The binder covers a patch of helices and neighboring loops on an HMA domain-containing protein from Pseudomonadota. The helices mix nonpolar side chains with acidic ones, while a loop near the end of the chain carries lysines. All structures and effects on binding described here come from computation, and none was measured.

The target sequence: MYHLNVEDVTCGHCAATVEKAVKAADPKAKVAVNLEAKTASIESDIGPDVFIAAIEDAGYRASFKKSCCSHVD

The starting binder, an antibody Fv: VH: QVQLVQSGAEVKKPGASVKVSCKASGYTFTAGIMHWVRQAPGQGLEWMGRILLFSGSTKYAPRLQDRVTMTRDTSTSTVYMELSSLRSEDTAVYYCARSDNFTLDYWGQGTTVTVSS VL: DVVMTQSPLSLPVTLGQPASISCKSSQSLLDSDGDTYLNWFQQRPGQSPRRLIYWVSERASGVPDRFSGSGSGTDFTLKISRVEAEDVGVYYCMQYPQGRITFGQGTRLEIK

Modelled complex:
Amino acid sequence: MYHLNVEDVTCGHCAATVEKAVKAADPKAKVAVNLEAKTASIESDIGPDVFIAAIEDAGYRASFKKSCCSHVD
Amino acid sequence: QVQLVQSGAEVKKPGASVKVSCKASGYTFTAGIMHWVRQAPGQGLEWMGRILLFSGSTKYAPRLQDRVTMTRDTSTSTVYMELSSLRSEDTAVYYCARSDNFTLDYWGQGTTVTVSS
Amino acid sequence: DVVMTQSPLSLPVTLGQPASISCKSSQSLLDSDGDTYLNWFQQRPGQSPRRLIYWVSERASGVPDRFSGSGSGTDFTLKISRVEAEDVGVYYCMQYPQGRITFGQGTRLEIK
């Protein structure tokens, strides 16, 4: 599982659009958007750069949220 | 094992178009991003653009946007780059390169395109 | 666009001696999470580029440990601890923020 920052996602419609973009790129992916944190959590065998590009094509900025430590997320 | 195999060398006249192919194998074709990078003789690397393989969506370098088109054929696992209105300065080796985790991990062998009058 | 500037552009080195190549970006490559996606590629004469270093300091599979990368912000360095004959070629840095790639001009490494 990894996380993307999705700073432009401010409403439920935005979240649904991001989730659809992720599922279009990988139908087997599990994705959940947290509107308060402005993050997308993704379980997939596909790397984050594909999903960032897919989310940007849907009209939202995205960036990889690297977790260097395993004790706060 | 990932392989990117490109089409053969091309010689073109100014004003023509060229279409270079890049056949991918050894991974799920639609799960990736393909980039195109060119290199004029004795010069550095120039990024031309990329295509998302699942959707066909493209982004191009602004200097080339009017002349470059990237497409893909999922049934043959092949990516295409077409450059139109060729000029002598388009003489270069053209590479396809696969994106993985914010880096370009596999490169095709290159396709030499020569534009001469 | 982020401009990547390499120095030196030509680097003659004696076999067995160290080499150092600098790459500077026109703006910080540090993203909002403290990550940087700076890459180094090697192009031997007549060959396609190959990846040496990704994410500033991570060595690609099959790359000898005499190659190392370091740096942060705008200043990055590729080091070769002991140059061998097979290291002749051109070295490029590359930045990869969010889909728009730019390369340095290249540093030609030669044996004197």
């Amino acid at each position: 599982m990894y996380h993307l920052n999705v700073e432009d996602v401010t409403c439920g419609h935005c979240a649904a659009t991001v989730e659809k973009a992720v599922k279009a790129a990988d139908p087997k992916a599990k994705v959940a958007v947290n509107l308060e944190a402005k993050t997308a959590s993704i379980e997939s065998d596909i790397g984050p750069d594909v999903f960032i590009a897919a989310i940007e094509d849907a009209g939202y900025r995205a960036s990889f949220k690297k977790s260097c430590c395993s004790h706060v997320d | 094992q990932v392989q990117l195999v490109q089409s053969g060398a091309e010689v073109k006249k100014p004003g023509a178009s060229v279409k270079v192919s890049c056949k991918a194998s050894g991974y799920t074709f639609t799960a990736g991003i393909m980039h195109w990078v060119r290199q004029a003789p004795g010069q550095g690397l120039e990024w031309m653009g990329r295509i998302l393989l699942f959707s066909g969506s493209t982004k191009y370098a602004p200097r080339l946007q009017d002349r470059v088109t990237m497409t893909r054929d999922t049934s043959t696992s092949t990516v295409y780059m077409e450059l139109s209105s060729l000029r002598s300065e388009d003489t270069a080796v053209y590479y396809c390169a696969r994106s993985d985790n914010f880096t370009l991990d596999y490169w095709g062998q290159g396709t030499t395109v020569t534009v001469s009058s | 666009d982020v401009v990547m500037t390499q120095s030196p552009l030509s680097l003659p080195v004696t076999l067995g001696q160290p080499a150092s190549i600098s790459c500077k970006s026109s703006q910080s490559l540090l993203d909002s999470d403290g990550d940087t996606y700076l890459n180094w590629f090697q192009q031997r004469p007549g060959q396609s580029p190959r990846r040496l270093i990704y994410w500033v300091s991570e060595r690609a599979s099959g790359v000898p440990d005499r190659f190392s990368g370091s740096g942060s912000g705008t200043d990055f360095t590729l080091k070769i601890s002991r140059v061998e004959a097979e290291d002749v070629g051109v070295y490029y840095c590359m930045q990869y923020p969010q889909g728009r790639i730019t390369f340095g001009q290249g540093t030609r490494l030669e044996i004197k």

Binder residues are marked HC for heavy chain or LC for light chain, and unmarked residues belong to the target. Numbering runs sequentially along each chain. Each step makes one change to the reference, the best design so far, and is judged against it.

Q: What does LC D35→N do in CDR-L1?

A: It gives a better predicted binder. The aspartate forms a salt bridge with K66. Asparagine gives up that charge pairing but still rests against K66, and it adds a hydrogen bond to the backbone of F64. An amide can donate a hydrogen bond where a carboxylate cannot, which may explain the gain, even though HC S99 loses its bond to D49. This variant becomes the reference.

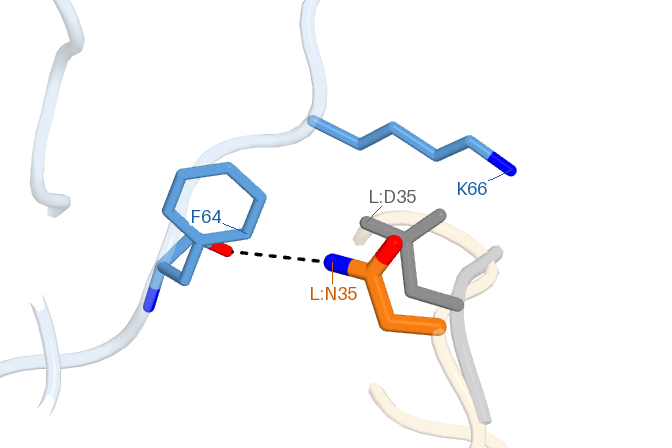
LC D35→N beside F64 and K66, with the old side chain gray, the new one orange and target residues blue. Here and below, any dashes link polar atoms that lie close in one sampled model; a bond that most other predictions lack is treated as absent in the text.

Q: How does HC F102→V fare in CDR-H3?

A: It is computed to be unfavorable. The phenylalanine lies against P48, D49, I52 and F64, and its backbone hydrogen-bonds to D49. Valine only grazes D49, and the neighboring HC N101 loses its own backbone bond there. New hydrogen bonds from HC T103 and LC Y37 apparently cannot make up for the missing ring.

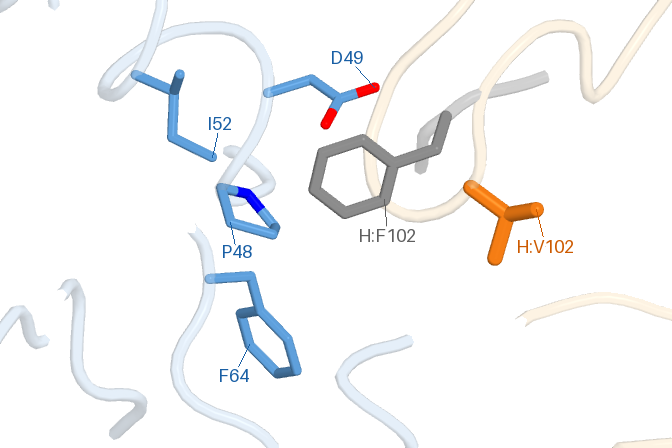
HC F102→V with P48, D49, I52 and F64.

Q: And HC I33→V, in CDR-H1?

A: This is predicted to be severely damaging. Isoleucine sits against V50, and with valine the model finds no reliable placement for the binder. The lost methyl group may be needed for a snug fit on the helix, but there are no trustworthy new contacts to confirm that.

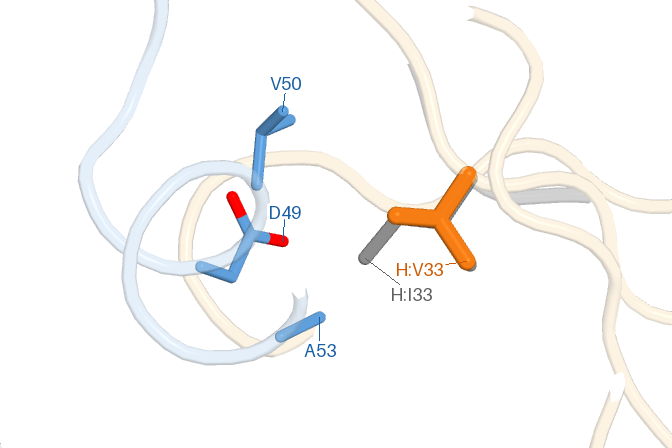
HC I33→V with D49, V50 and A53.

Q: What happens with HC F54→R in CDR-H2?

A: It is predicted to be tolerated, with no clear gain, so the reference stands. The ring covers A24, A25 and A54, whereas arginine lies against P27. HC L52 picks up A54 and HC S99 regains D49, while HC F102 and LC N35 lose their hold on F64. These gains and losses may roughly cancel.

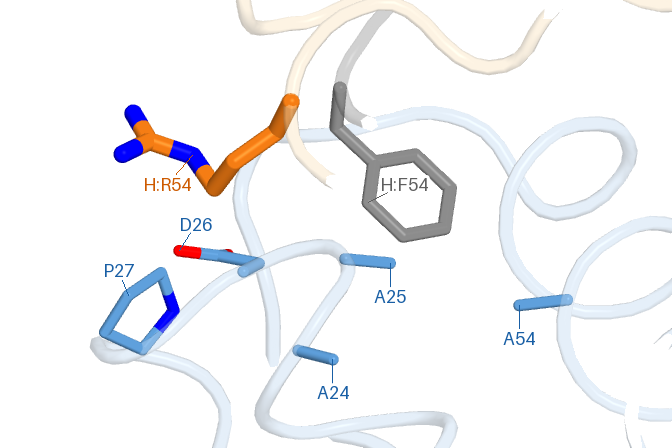
HC F54→R with A24, A25, D26, P27 and A54.

Q: What about a different ring in CDR-H3, HC F102→H?

A: The variant is a far poorer predicted binder, and its complex cannot be modelled with confidence. Histidine is aromatic, but smaller and more polar than phenylalanine. Together with the valine result, this suggests that the surface formed by P48, I52 and F64 needs both bulk and nonpolar character.

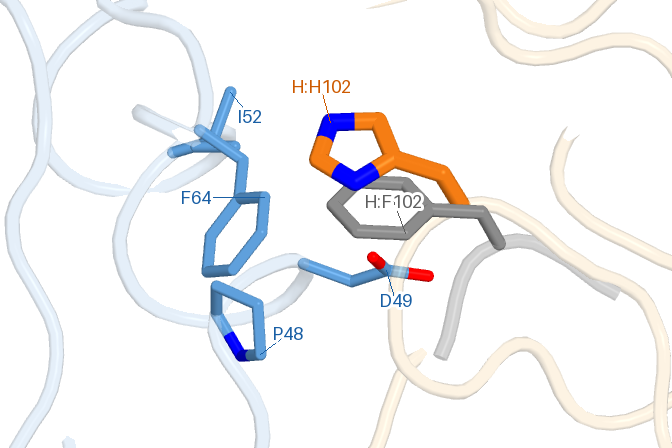
HC F102→H with P48, D49, I52 and F64.

Q: What comes of adding a hydroxyl with HC F54→Y?

A: It is expected to hurt. Tyrosine keeps A24 and A25 but loses A54, so the hydroxyl may fit awkwardly among these alanines. As with arginine, HC S99 regains D49 and LC N35 loses its bond to F64. Polarity alone cannot be the problem, since arginine is tolerated, but tyrosine finds no substitute contact at P27.

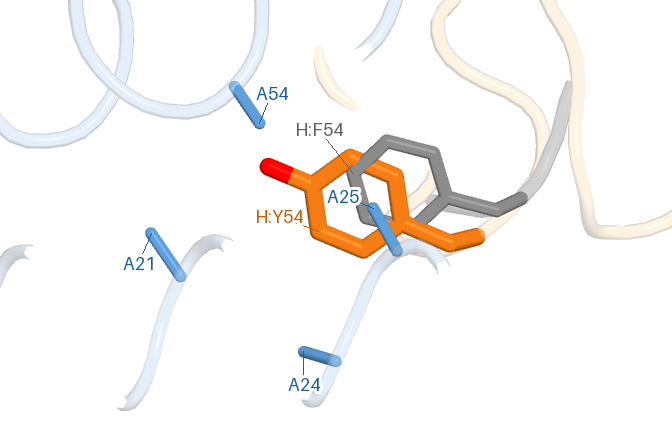
HC F54→Y with A21, A24, A25 and A54.

Q: How does removing a CDR-L1 side chain with LC D33→G turn out?

A: It is predicted to be advantageous. The aspartate hydrogen-bonds to N5 and leans on K65. Glycine instead makes a backbone-to-backbone hydrogen bond with K66, and LC S32 gains a bond to S63. Its small size and flexibility probably let the two loops draw together. The change joins the reference.

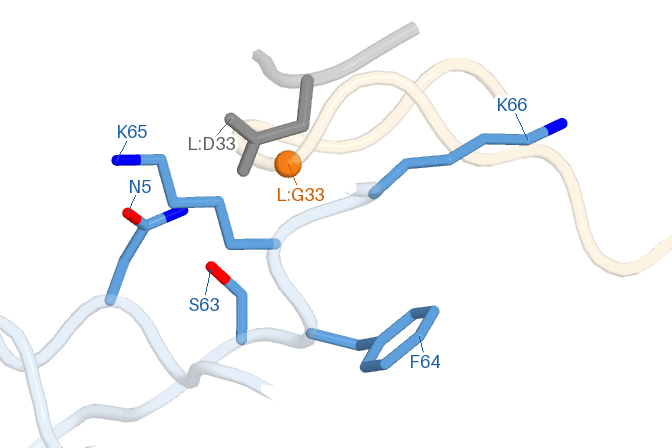
LC D33→G with N5, S63, F64, K65 and K66.

Q: What is the effect of HC N101→S in CDR-H3?

A: It is computed to be neutral and is not kept. Both residues hydrogen-bond to D49 through the backbone, which likely explains why exchanging one small polar side chain for another matters little.

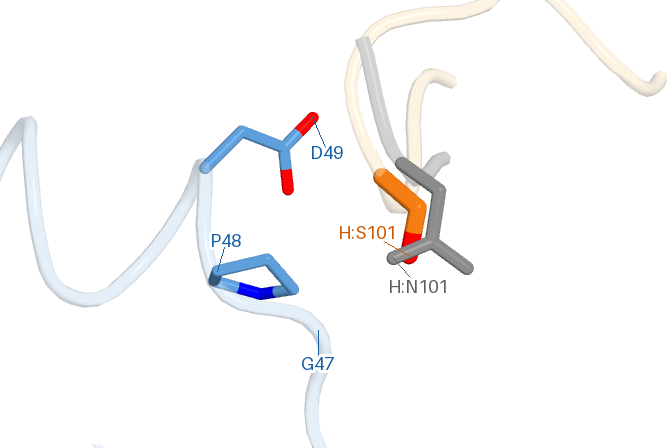
HC N101→S with G47, P48 and D49.

Q: Where does HC A31→S, in CDR-H1, leave the design?

A: Predicted binding is about the same. Alanine and serine both rest against I46, and the added hydroxyl finds no steady hydrogen-bonding partner on the target. Alanine stays.

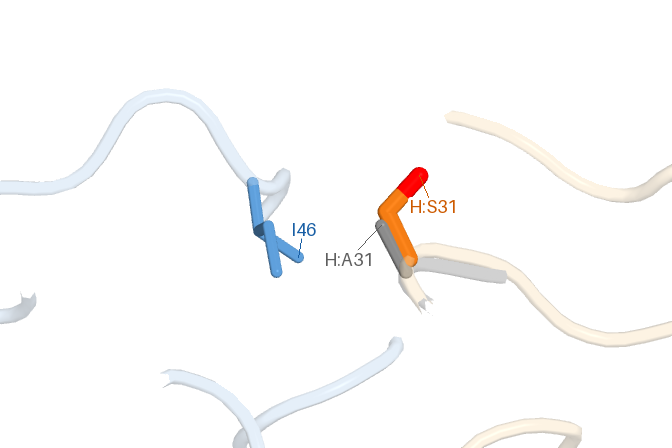
HC A31→S beside I46.

Q: What does LC Q98→N do in CDR-L3?

A: It is predicted to be tolerated, without displacing the reference. Glutamine touches I52 and hydrogen-bonds to the backbone of A62. Asparagine carries the same amide on a shorter stalk and makes no lasting contact with the target.

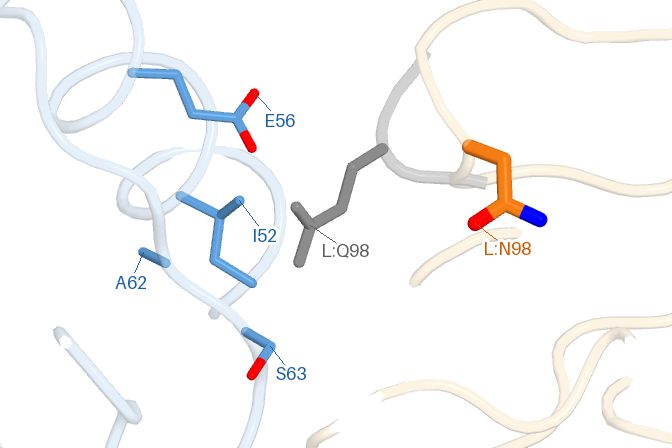
LC Q98→N with I52, E56, A62 and S63.

Q: And LC Q98→G?

A: This is expected neither to help nor to hurt, so glutamine remains. Glycine also gives up I52 and A62. The two replacements together suggest that these contacts add little on balance, perhaps because an exposed amide bonds with water about as well as with the target.

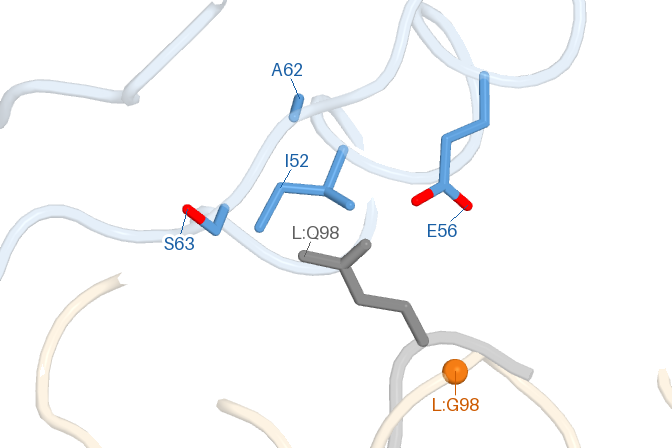
LC Q98→G with I52, E56, A62 and S63.

Q: How does HC G32→H fare in CDR-H1?

A: It is computed to be favorable and enters the reference. Histidine, like glycine, only brushes V50. Elsewhere, HC L52 gains contact with V50, and HC F102 loses its backbone bond to D49. An indirect effect on loop shape is possible, but the contacts do not clearly explain the gain.

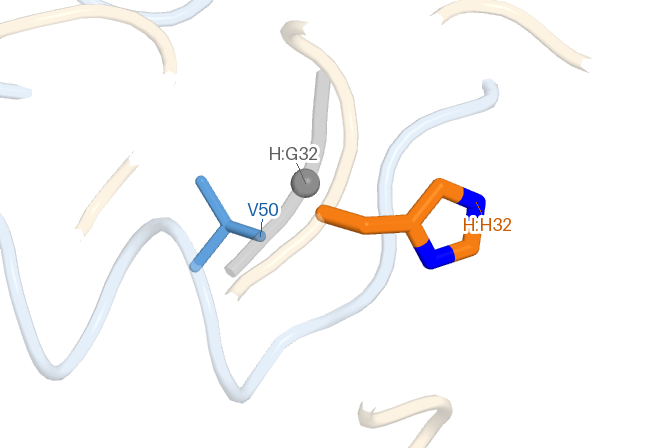
HC G32→H beside V50.

Q: What happens when LC G33→Y puts a ring into CDR-L1?

A: The result is a poorer predicted binder. Tyrosine lies against N5 and S63, and LC W55 reaches F64. However, the backbone bond to K66 disappears, along with the bond from LC S32 to S63 and the salt bridge from HC K59 to E56. Like aspartate, tyrosine seems to obstruct the close approach that glycine allows.

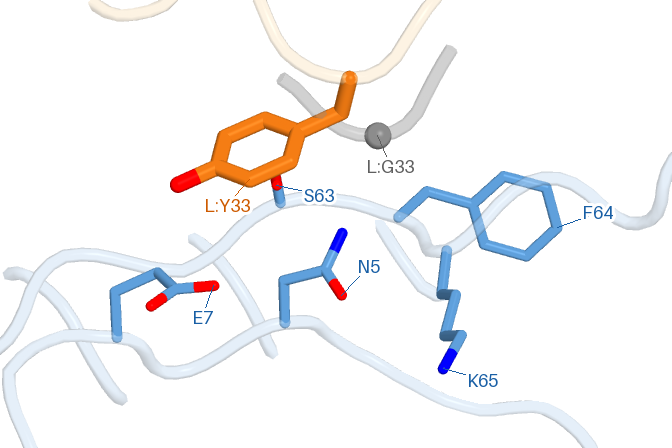
LC G33→Y with N5, E7, S63, F64 and K65.

Q: What about HC L53→P in CDR-H2?

A: It is predicted to be tolerated, but is not carried forward. Neither residue has a stable contact with the target. Proline restricts the backbone, and the adjacent HC L52 slips off V50, at no evident cost.

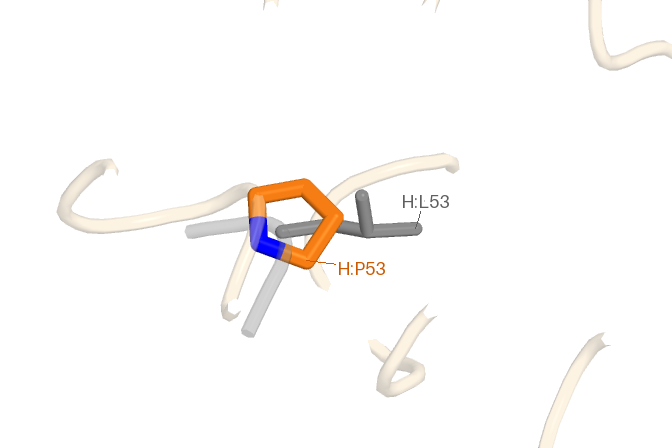
HC L53→P, with no target residue near enough to draw.

Q: What follows from removing a hydroxyl in CDR-L1 with LC Y37→F?

A: The change is computed to be neutral, and tyrosine stays. Either ring just skims F64, so the hydroxyl appears to contribute little to this interface.

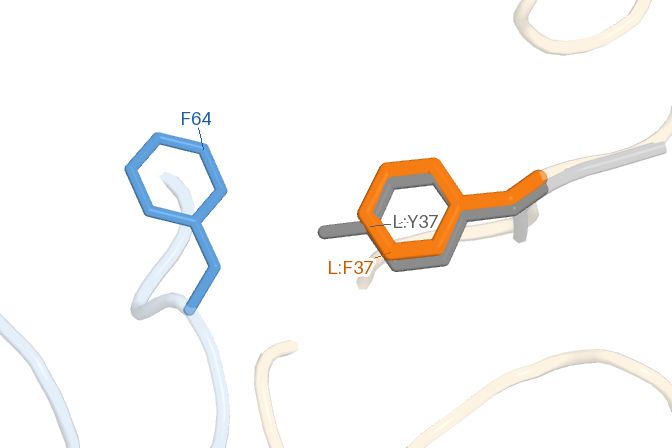
LC Y37→F beside F64.

Q: How does HC S57→D turn out in CDR-H2?

A: It is predicted to be damaging. Serine hydrogen-bonds to the target's D57, whereas aspartate places a second negative charge next to it. Repulsion is the likely cause, and the disturbance appears to spread: HC F54 trades A24 and A54 for P27, and HC L52 loses V50.

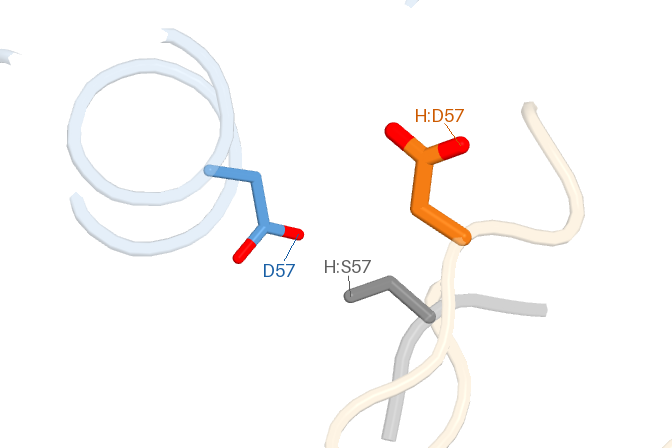
HC S57→D beside the target's D57.

Q: What does HC L52→M do in the same loop?

A: It is expected to hurt. Leucine covers V50 and A53, while methionine shifts along the helix to A53 and A54. HC F54 moves from A54 to P27, and HC K59 loses its salt bridge with E56. Despite added backbone bonds from HC F102 and LC G33, the longer, unbranched side chain seems to unsettle its neighbors.

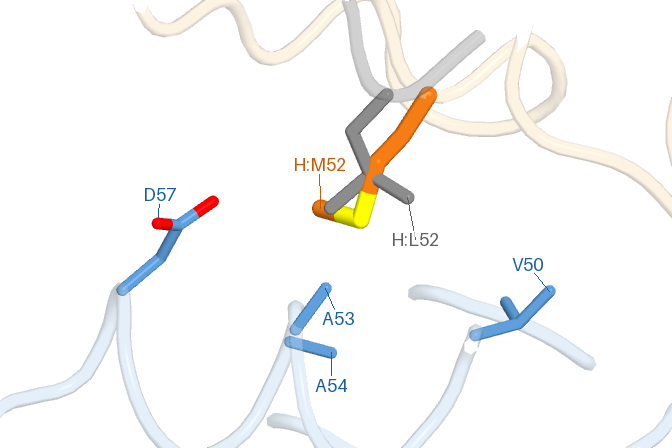
HC L52→M with V50, A53, A54 and D57.

Q: And HC S57→G?

A: It is predicted to be tolerated, leaving the reference unchanged. Glycine loses the hydrogen bond and makes only glancing contact with D57. Since that bond seems dispensable, the aspartate penalty more likely comes from the added charge.

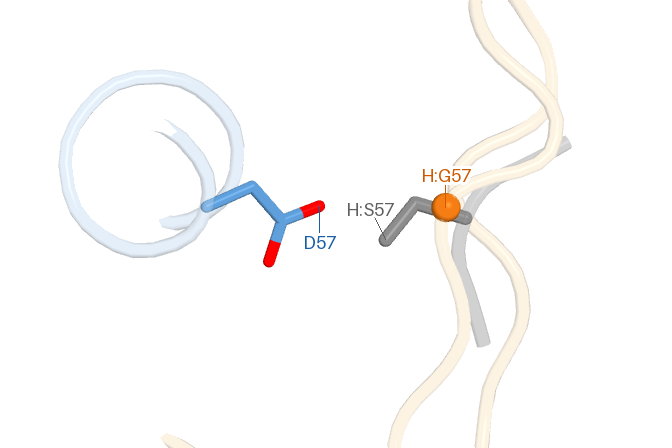
HC S57→G beside the target's D57.

The best design overall carries LC D35→N + LC D33→G + HC G32→H. It is a far better predicted binder than the start, and its interface is modelled with confidence.

Its sequence: VH: QVQLVQSGAEVKKPGASVKVSCKASGYTFTAHIMHWVRQAPGQGLEWMGRILLFSGSTKYAPRLQDRVTMTRDTSTSTVYMELSSLRSEDTAVYYCARSDNFTLDYWGQGTTVTVSS VL: DVVMTQSPLSLPVTLGQPASISCKSSQSLLDSGGNTYLNWFQQRPGQSPRRLIYWVSERASGVPDRFSGSGSGTDFTLKISRVEAEDVGVYYCMQYPQGRITFGQGTRLEIK

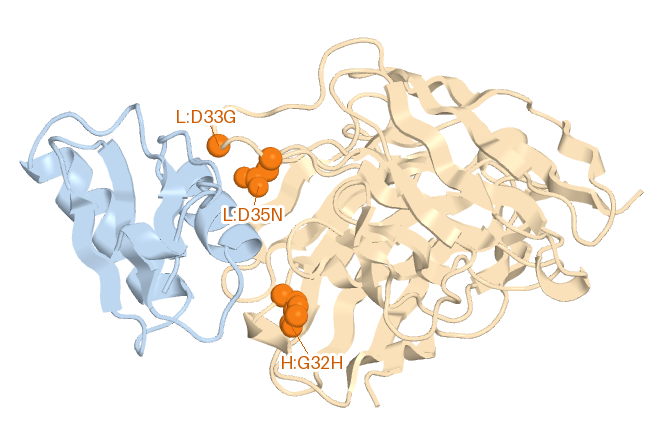
The final complex, with the target pale blue, the binder pale orange and side chains that differ from the start as orange spheres.

So what does this target want? On and around the helices, the predictions favor closely fitted nonpolar side chains: HC F102 against P48, D49, I52 and F64, HC I33 on V50, and HC L52 across V50 and A53. HC F54 suits the alanine patch, although arginine does about as well through different contacts. At the edge of this region, HC H32 is preferred to glycine for reasons that remain unclear.

Along the loop from S63 to K66, the predictions favor hydrogen bonds to the target's backbone, made by a neutral amide at LC N35 and by the main chain of LC G33. There is more freedom at HC A31, HC L53, HC N101, LC Y37 and LC Q98, at least for the replacements tried.

The predictions argue against a smaller or more polar residue at HC F102, shortening HC I33, methionine at HC L52, tyrosine at HC F54 and added bulk at LC G33. Near the acidic E56 and D57, they favor keeping the HC K59 salt bridge, though no step tests it alone, and a small, uncharged residue in place of any acid at HC position 57.